Interviewer: Which surface of the target, a YolD-like family protein, does this minibinder cover?

The target is: MPFAALRGFEELIREQERKPEPRRTLSEEDAAALSRRLSRTARGSLVRVTHYDGNAYKTTVGMVSDIDLATRSLRIVKTSIRFDDISEISELNKFNS

The starting binder is: NELDEKDEDKLFEIMDEVLEKVIKEYPKNKGDPEATKKAVRKFIRKKLKKFSKKKARKMYEYSMENVDKFLEILANN

This is the structural model for those sequences.
């Protein structure tokens, strides 16, 4: 168990030797589902986002500090991520004011 | 009673620091969630000292909810 827990940690935060990946195209169904999840994402949500950084896909876990519909982007851990670069998003917790 | 927008902005900045602290403490404690939380609780309380008791309680509860969820991810992914 302790080693399994550390493995999950390594996969989440470990910077592997990077190999270029082409941008993936989502099916219409997957793109629509992603769009619905993004529309429900609010400031203060803890999320896990898989997104393209120009070279490869990476996963970021953090707090959504801002959502900008005009630029179609959201901000996590002081990183701005464009909606078009996101392939997956899941909400892990909501802010409850 | 409730957090205003300025309080929320500060809380979200603090949460970024808290999650970074979890990442740092987790391997030091060999993935033990309770040991990791012990170190993180102290860090959170220090960050919240400047807020009123009522606001600090709300911010602390929220912070620990996120820490718990984050630790689940690190353990299971």

Designer: Mainly a patch of strands and loops. The binder's first helix lies against target Arg43, Gly44, Met63 and Phe95, and its third helix shares that area and extends over target Leu46, Val61, Leu92 and Asn93. All structures and binding outcomes here are predicted rather than measured. Each candidate is compared with its parent, the best binder so far.

Interviewer: Does Tyr62Val make the association less stable?

Designer: Yes, far less stable in the prediction. Binder Tyr62, on the third helix, hydrogen-bonds to the target's Gly44 backbone and rests against Met63 and Phe95. Valine has neither the reach nor the hydroxyl, which may explain why no reliable binding arrangement emerges.

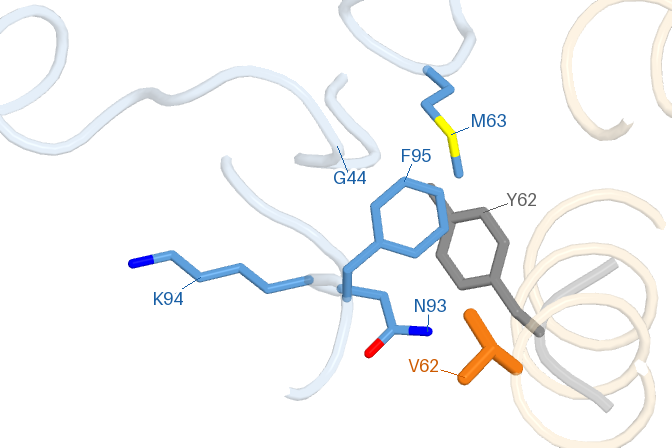
Tyr62Val is shown with the old side chain gray, the new one orange, and target residues including Gly44, Met63 and Phe95 blue. Dashes in these pictures mark polar contacts in a single prediction; the text counts only contacts that most of the models share.

Interviewer: Is Phe12Tyr/Ile23Val a poorer binder than the parent?

Designer: Yes, it is predicted to be far poorer and cannot be placed confidently. Binder Phe12 nestles among target Arg43, Gly44, Met63, Ser65 and Phe95, where an added hydroxyl may fit badly. Binder Ile23, further along the first helix, has no consistent contact, but its change could also contribute.

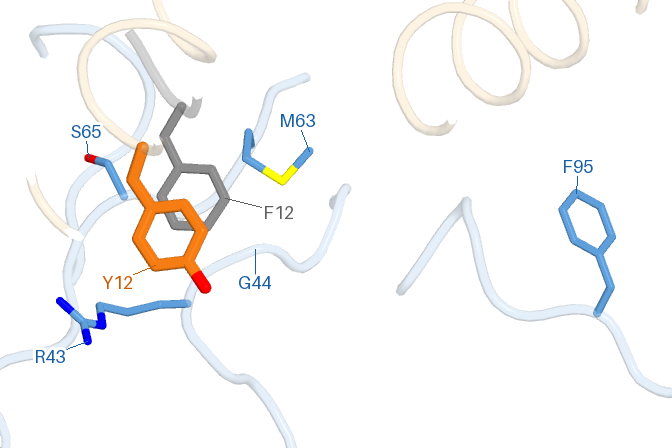
Phe12Tyr is shown with target Arg43, Gly44, Met63 and Phe95.

Interviewer: Does Glu8Trp/Phe12Thr hurt or help?

Designer: It hurts predicted binding greatly, leaving no dependable pose. Tryptophan cannot keep binder Glu8's salt bridge to target Arg43, and threonine probably cannot fill the space of the Phe12 ring.

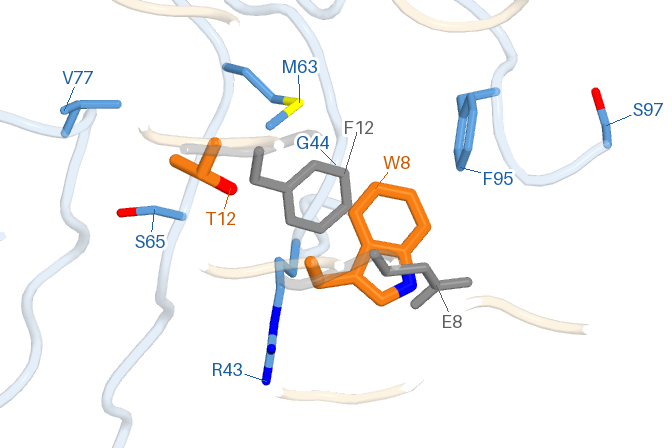
Glu8Trp/Phe12Thr is shown with target Arg43, Met63 and Phe95.

Interviewer: Does Phe12Thr/Asn77Trp make a better binder?

Designer: No, the model makes it far worse, again without a convincing placement. The binder's terminal Asn77 has no regular target partner, so losing the Phe12 ring is the likelier cause, though it is not isolated.

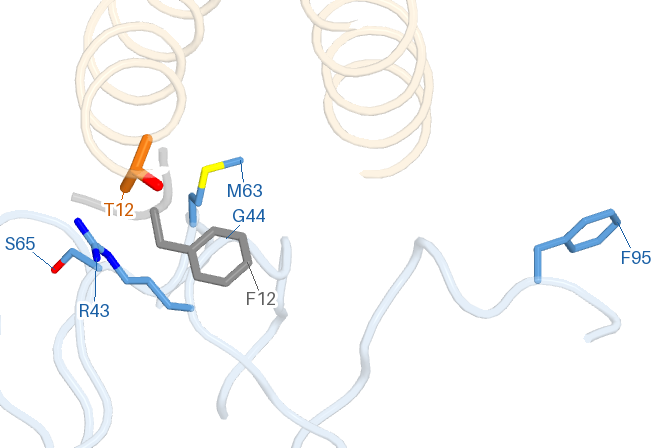
Phe12Thr is shown with target Arg43, Gly44, Met63 and Phe95.

Interviewer: Does Pro27Lys/Lys69Ile destabilize the association?

Designer: No, predicted stability rises, and this becomes the parent. Binder Lys69 only grazes target Leu46, Leu92 and Asn93, whereas isoleucine settles against them, plausibly suiting the nonpolar leucines. Binder position 27 loses a faint touch on target Leu6. Neither change can take sole credit.

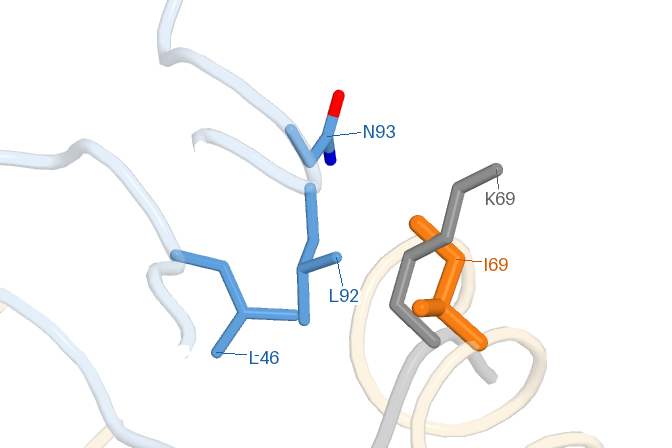
Lys69Ile is shown with target Leu46, Leu92 and Asn93.

Interviewer: Is Glu65Lys a poorer binder than that parent?

Designer: No, it is a better one by prediction, and the change stays. A hydrogen bond to target Asn93 gives way to packing against it. Elsewhere, binder Lys27 gains a salt bridge to target Glu11, and binder Lys58 hydrogen-bonds to the target's Ser97 backbone, so the benefit may be partly indirect.

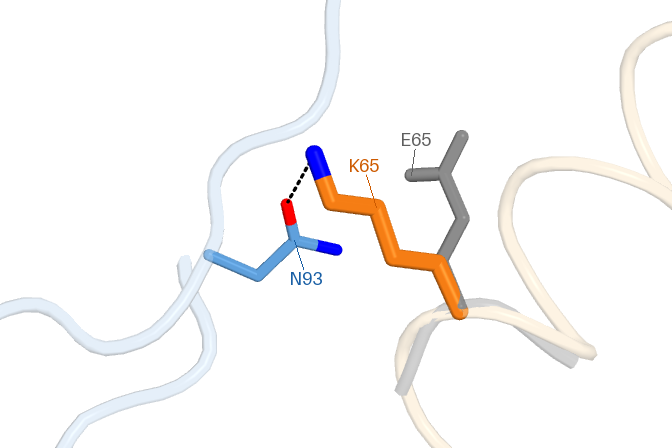
Glu65Lys is shown with target Asn93.

Interviewer: Does Leu3Phe/Glu8Val help or hurt?

Designer: It hurts modelled binding badly. In the binder's opening loop, Phe3 keeps contact with target Phe95 and adds Ser97. However, binder Val8 scarcely reaches Phe95, and binder Lys58 loses its hold on Ser97, perhaps displaced by the new ring.

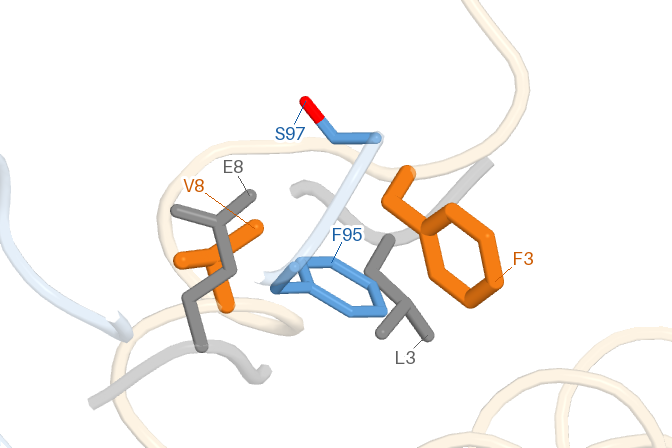
Leu3Phe/Glu8Val is shown with target Phe95 and Ser97.

Interviewer: Does Glu8Gln/Tyr62Phe improve the binder?

Designer: No, it is expected to bind worse. Both new residues touch target Phe95, but phenylalanine lacks the hydroxyl for bonding to target Gly44. The binder shifts, gaining a salt bridge from its Glu20 to target Lys78 while losing the one to target Glu11.

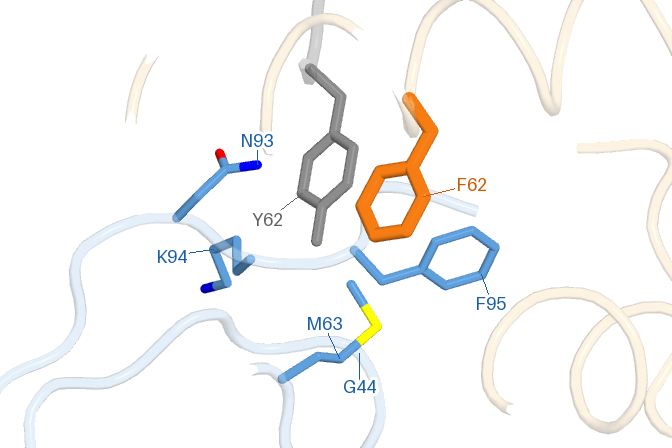
Tyr62Phe is shown with target Gly44, Met63 and Phe95.

Interviewer: Does Ile23Ala/Lys58Val make the complex less stable?

Designer: Yes, computed stability falls. In this parent, Ile23 lies against target Gly8, Phe9 and Leu12, while the small alanine merely brushes target Ala5. Binder Val58 loses lysine's hydrogen bonds to the target backbone at Asn96 and Ser97. Either loss could matter.

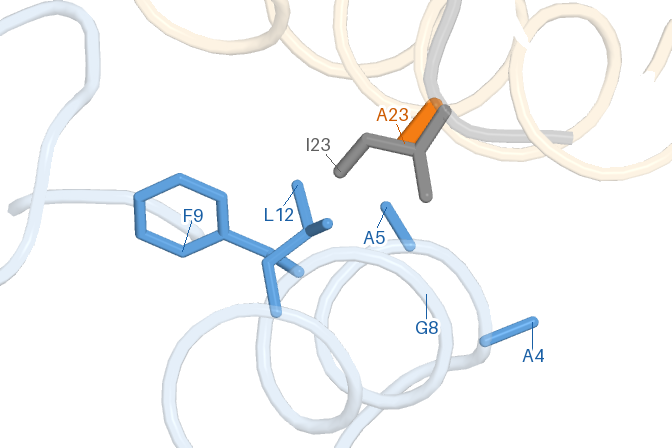
Ile23Ala is shown with target Ala5, Gly8, Phe9 and Leu12.

Interviewer: Is Lys27Pro/Lys65Glu a poorer binder?

Designer: Yes, restoring these starting residues weakens predicted binding. Binder Glu65 regains its hydrogen bond to target Asn93, but proline gives up the salt bridge to target Glu11 and contact with Leu12, and the pose moves. The recovered bond apparently does not compensate.

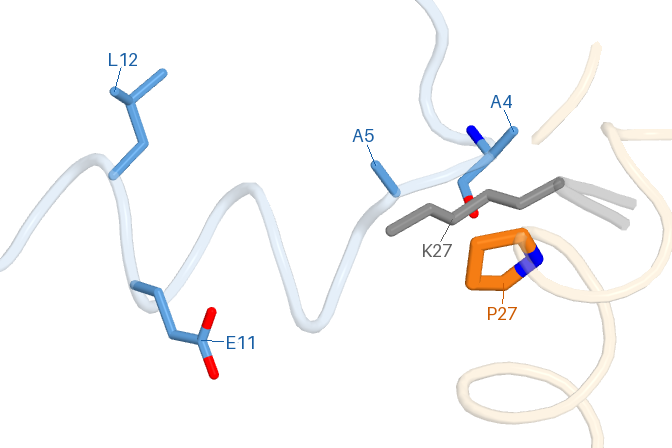
Lys27Pro is shown with target Glu11 and Leu12.

Interviewer: Say whether Asn66Ser/Ile73Glu hurts or helps.

Designer: It helps predicted binding, and both changes carry forward. Binder Ser66 keeps the hydrogen bond to target Asn93 but loses contact with Leu46. Binder Glu73 leaves target Phe9, retains Val61, and adds Leu92 and a salt bridge to Arg48. Glutamate may suit this spot because its carbon stem covers nonpolar surface while its tip meets a positive charge, though the two changes are not separated.

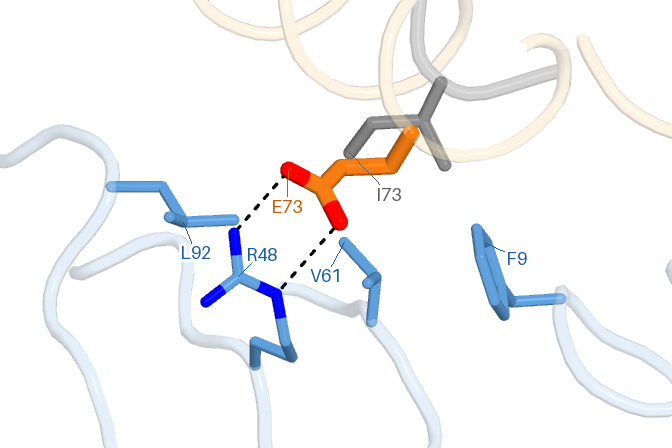
Ile73Glu is shown with target Phe9, Arg48, Val61 and Leu92.

Interviewer: Does Glu8Gln/Tyr62Trp make this a better binder?

Designer: No, a worse one in the model. Binder Gln8 still meets target Phe95. Tryptophan keeps aromatic packing, but hydrogen-bonds to the target backbone at Lys94 instead of Gly44, possibly a less favorable anchor.

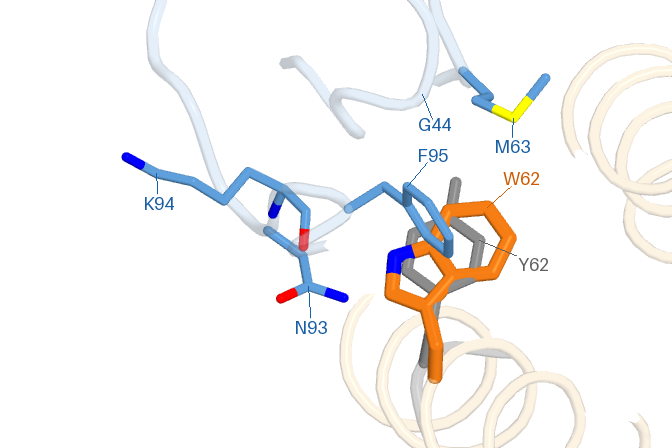
Tyr62Trp is shown with target Gly44, Met63, Lys94 and Phe95.

Interviewer: Does Phe12Tyr alone make the association less stable?

Designer: Yes, predicted stability drops. The ring stays against target Arg43, Gly44 and Phe95 but loses Met63. Only a hydroxyl is added, which suggests that this site prefers a fully nonpolar ring.

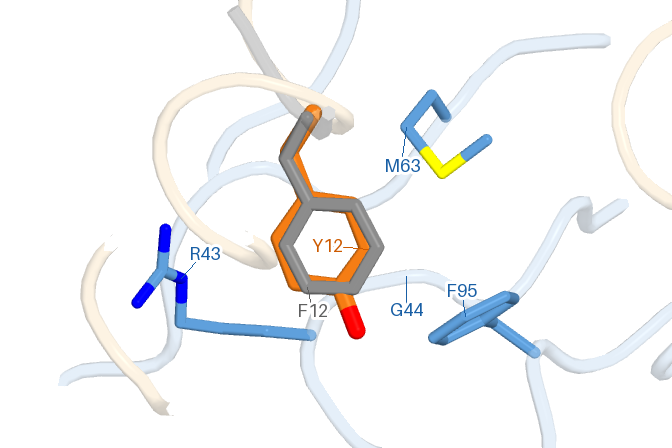
Phe12Tyr is shown with target Arg43, Gly44, Met63 and Phe95.

Interviewer: Is Asp9Tyr/Ile23Pro poorer than the parent?

Designer: Yes, its computed binding is poorer. Binder Asp9's salt bridge to target Arg43 disappears, and tyrosine finds no lasting partner. Binder position 23 has no consistent contact in either this parent or the candidate, but proline could distort the first helix.

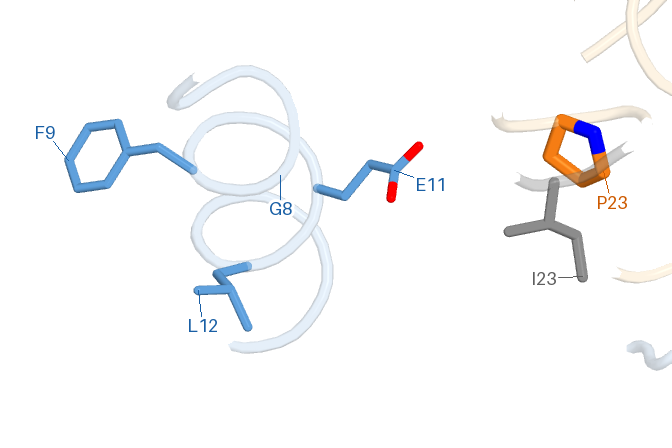
Ile23Pro is shown with target Gly8, Phe9, Glu11 and Leu12.

Interviewer: Does Glu8Ile/Asp16Tyr hurt or help?

Designer: It hurts predicted binding severely, and the binder's placement becomes uncertain. In the parent, Glu8 leans on target Phe95, and Asp16 only skims target Met63 and Ser65. Those modest contacts do not explain so large a drop.

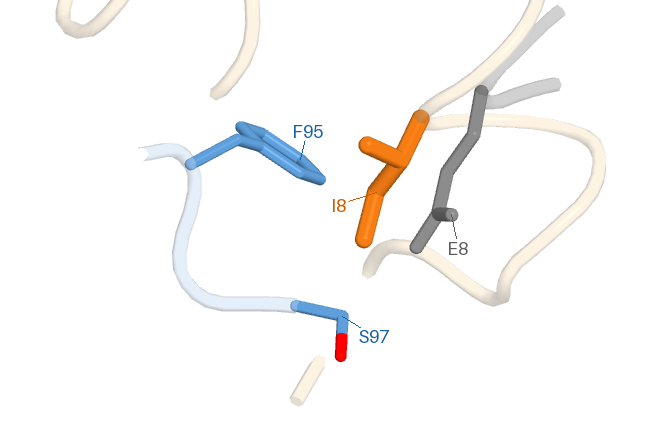
Glu8Ile is shown near target Phe95 and Ser97, with the candidate laid onto the parent's pose.

Interviewer: Does Glu8Gln/Tyr62Phe improve the present parent?

Designer: No, predicted binding is worse here too. Binder Gln8 stays on target Phe95, and Phe62 contacts target Met63, Asn93, Lys94 and Phe95. Yet the Gly44 hydrogen bond is gone, and binder Phe12 loses Met63. Packing seems not to replace that bond, although Glu8Gln may share the blame.

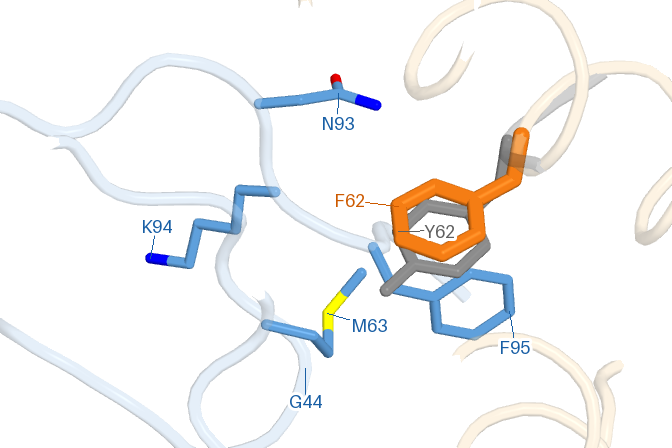
Tyr62Phe is shown with target Gly44, Met63, Asn93, Lys94 and Phe95.

Interviewer: Does Phe12Pro make the association less stable?

Designer: Yes, far less stable as modelled. Proline touches target Met63 and Ser65 but loses Arg43, Gly44 and Phe95. The binder shifts, its Leu3 leaving target Phe95 and its Ile69 leaving target Leu46. Both the missing ring and strain in the helix probably contribute.

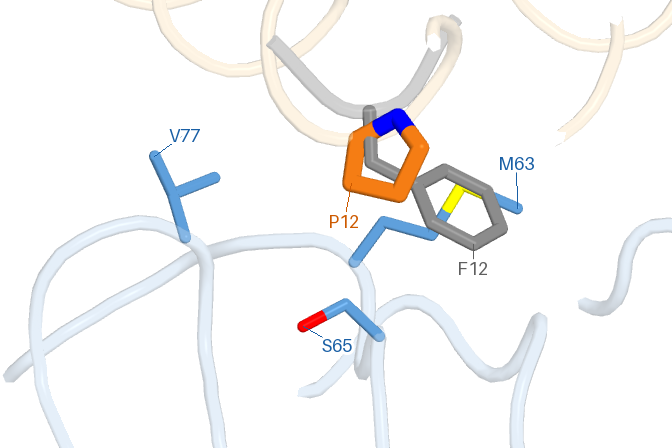
Phe12Pro is shown near target Met63, Ser65 and Val77, with the parent laid onto the new pose.

Interviewer: Which design comes out best overall?

Designer: The one carrying Pro27Lys/Glu65Lys/Asn66Ser/Lys69Ile/Ile73Glu. It is predicted to bind far better than the start, with a confidently modelled interface.

Its sequence is: NELDEKDEDKLFEIMDEVLEKVIKEYKKNKGDPEATKKAVRKFIRKKLKKFSKKKARKMYEYSMKSVDIFLEELANN

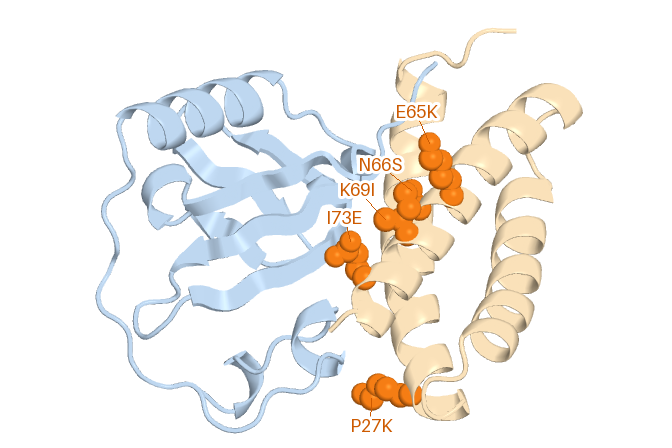
The whole final complex is shown with the target pale blue, the binder pale orange, and side chains that differ from the start as orange spheres.

Interviewer: What does this target want from a binder?

Designer: The predictions favor two aromatic anchors on the binder: phenylalanine at 12, among target Arg43, Gly44, Met63 and Phe95, and tyrosine at 62, hydrogen-bonded to the Gly44 backbone. Around them, binder Leu3, Glu8 and Leu11 cover target Phe95, binder Met15 and Leu19 cover target Met63, and binder Asp9 pairs with target Arg43.

Along the binder's third helix, they favor lysine at 65 and a small hydrogen-bonding residue at 66, both beside target Asn93. Nonpolar side chains suit 69, against target Leu46 and Leu92, and 70, against target Val61, with an acid at 73 facing target Arg48. The support for 66, 69 and 73 comes from paired changes, and that for 70 from contacts alone.

They argue against shrinking the binder's ring at 12 or adding a hydroxyl to it, and against replacing Tyr62. Changes at binder positions 8 and 23 also deserve caution, since every candidate containing one fares worse, though always alongside another change.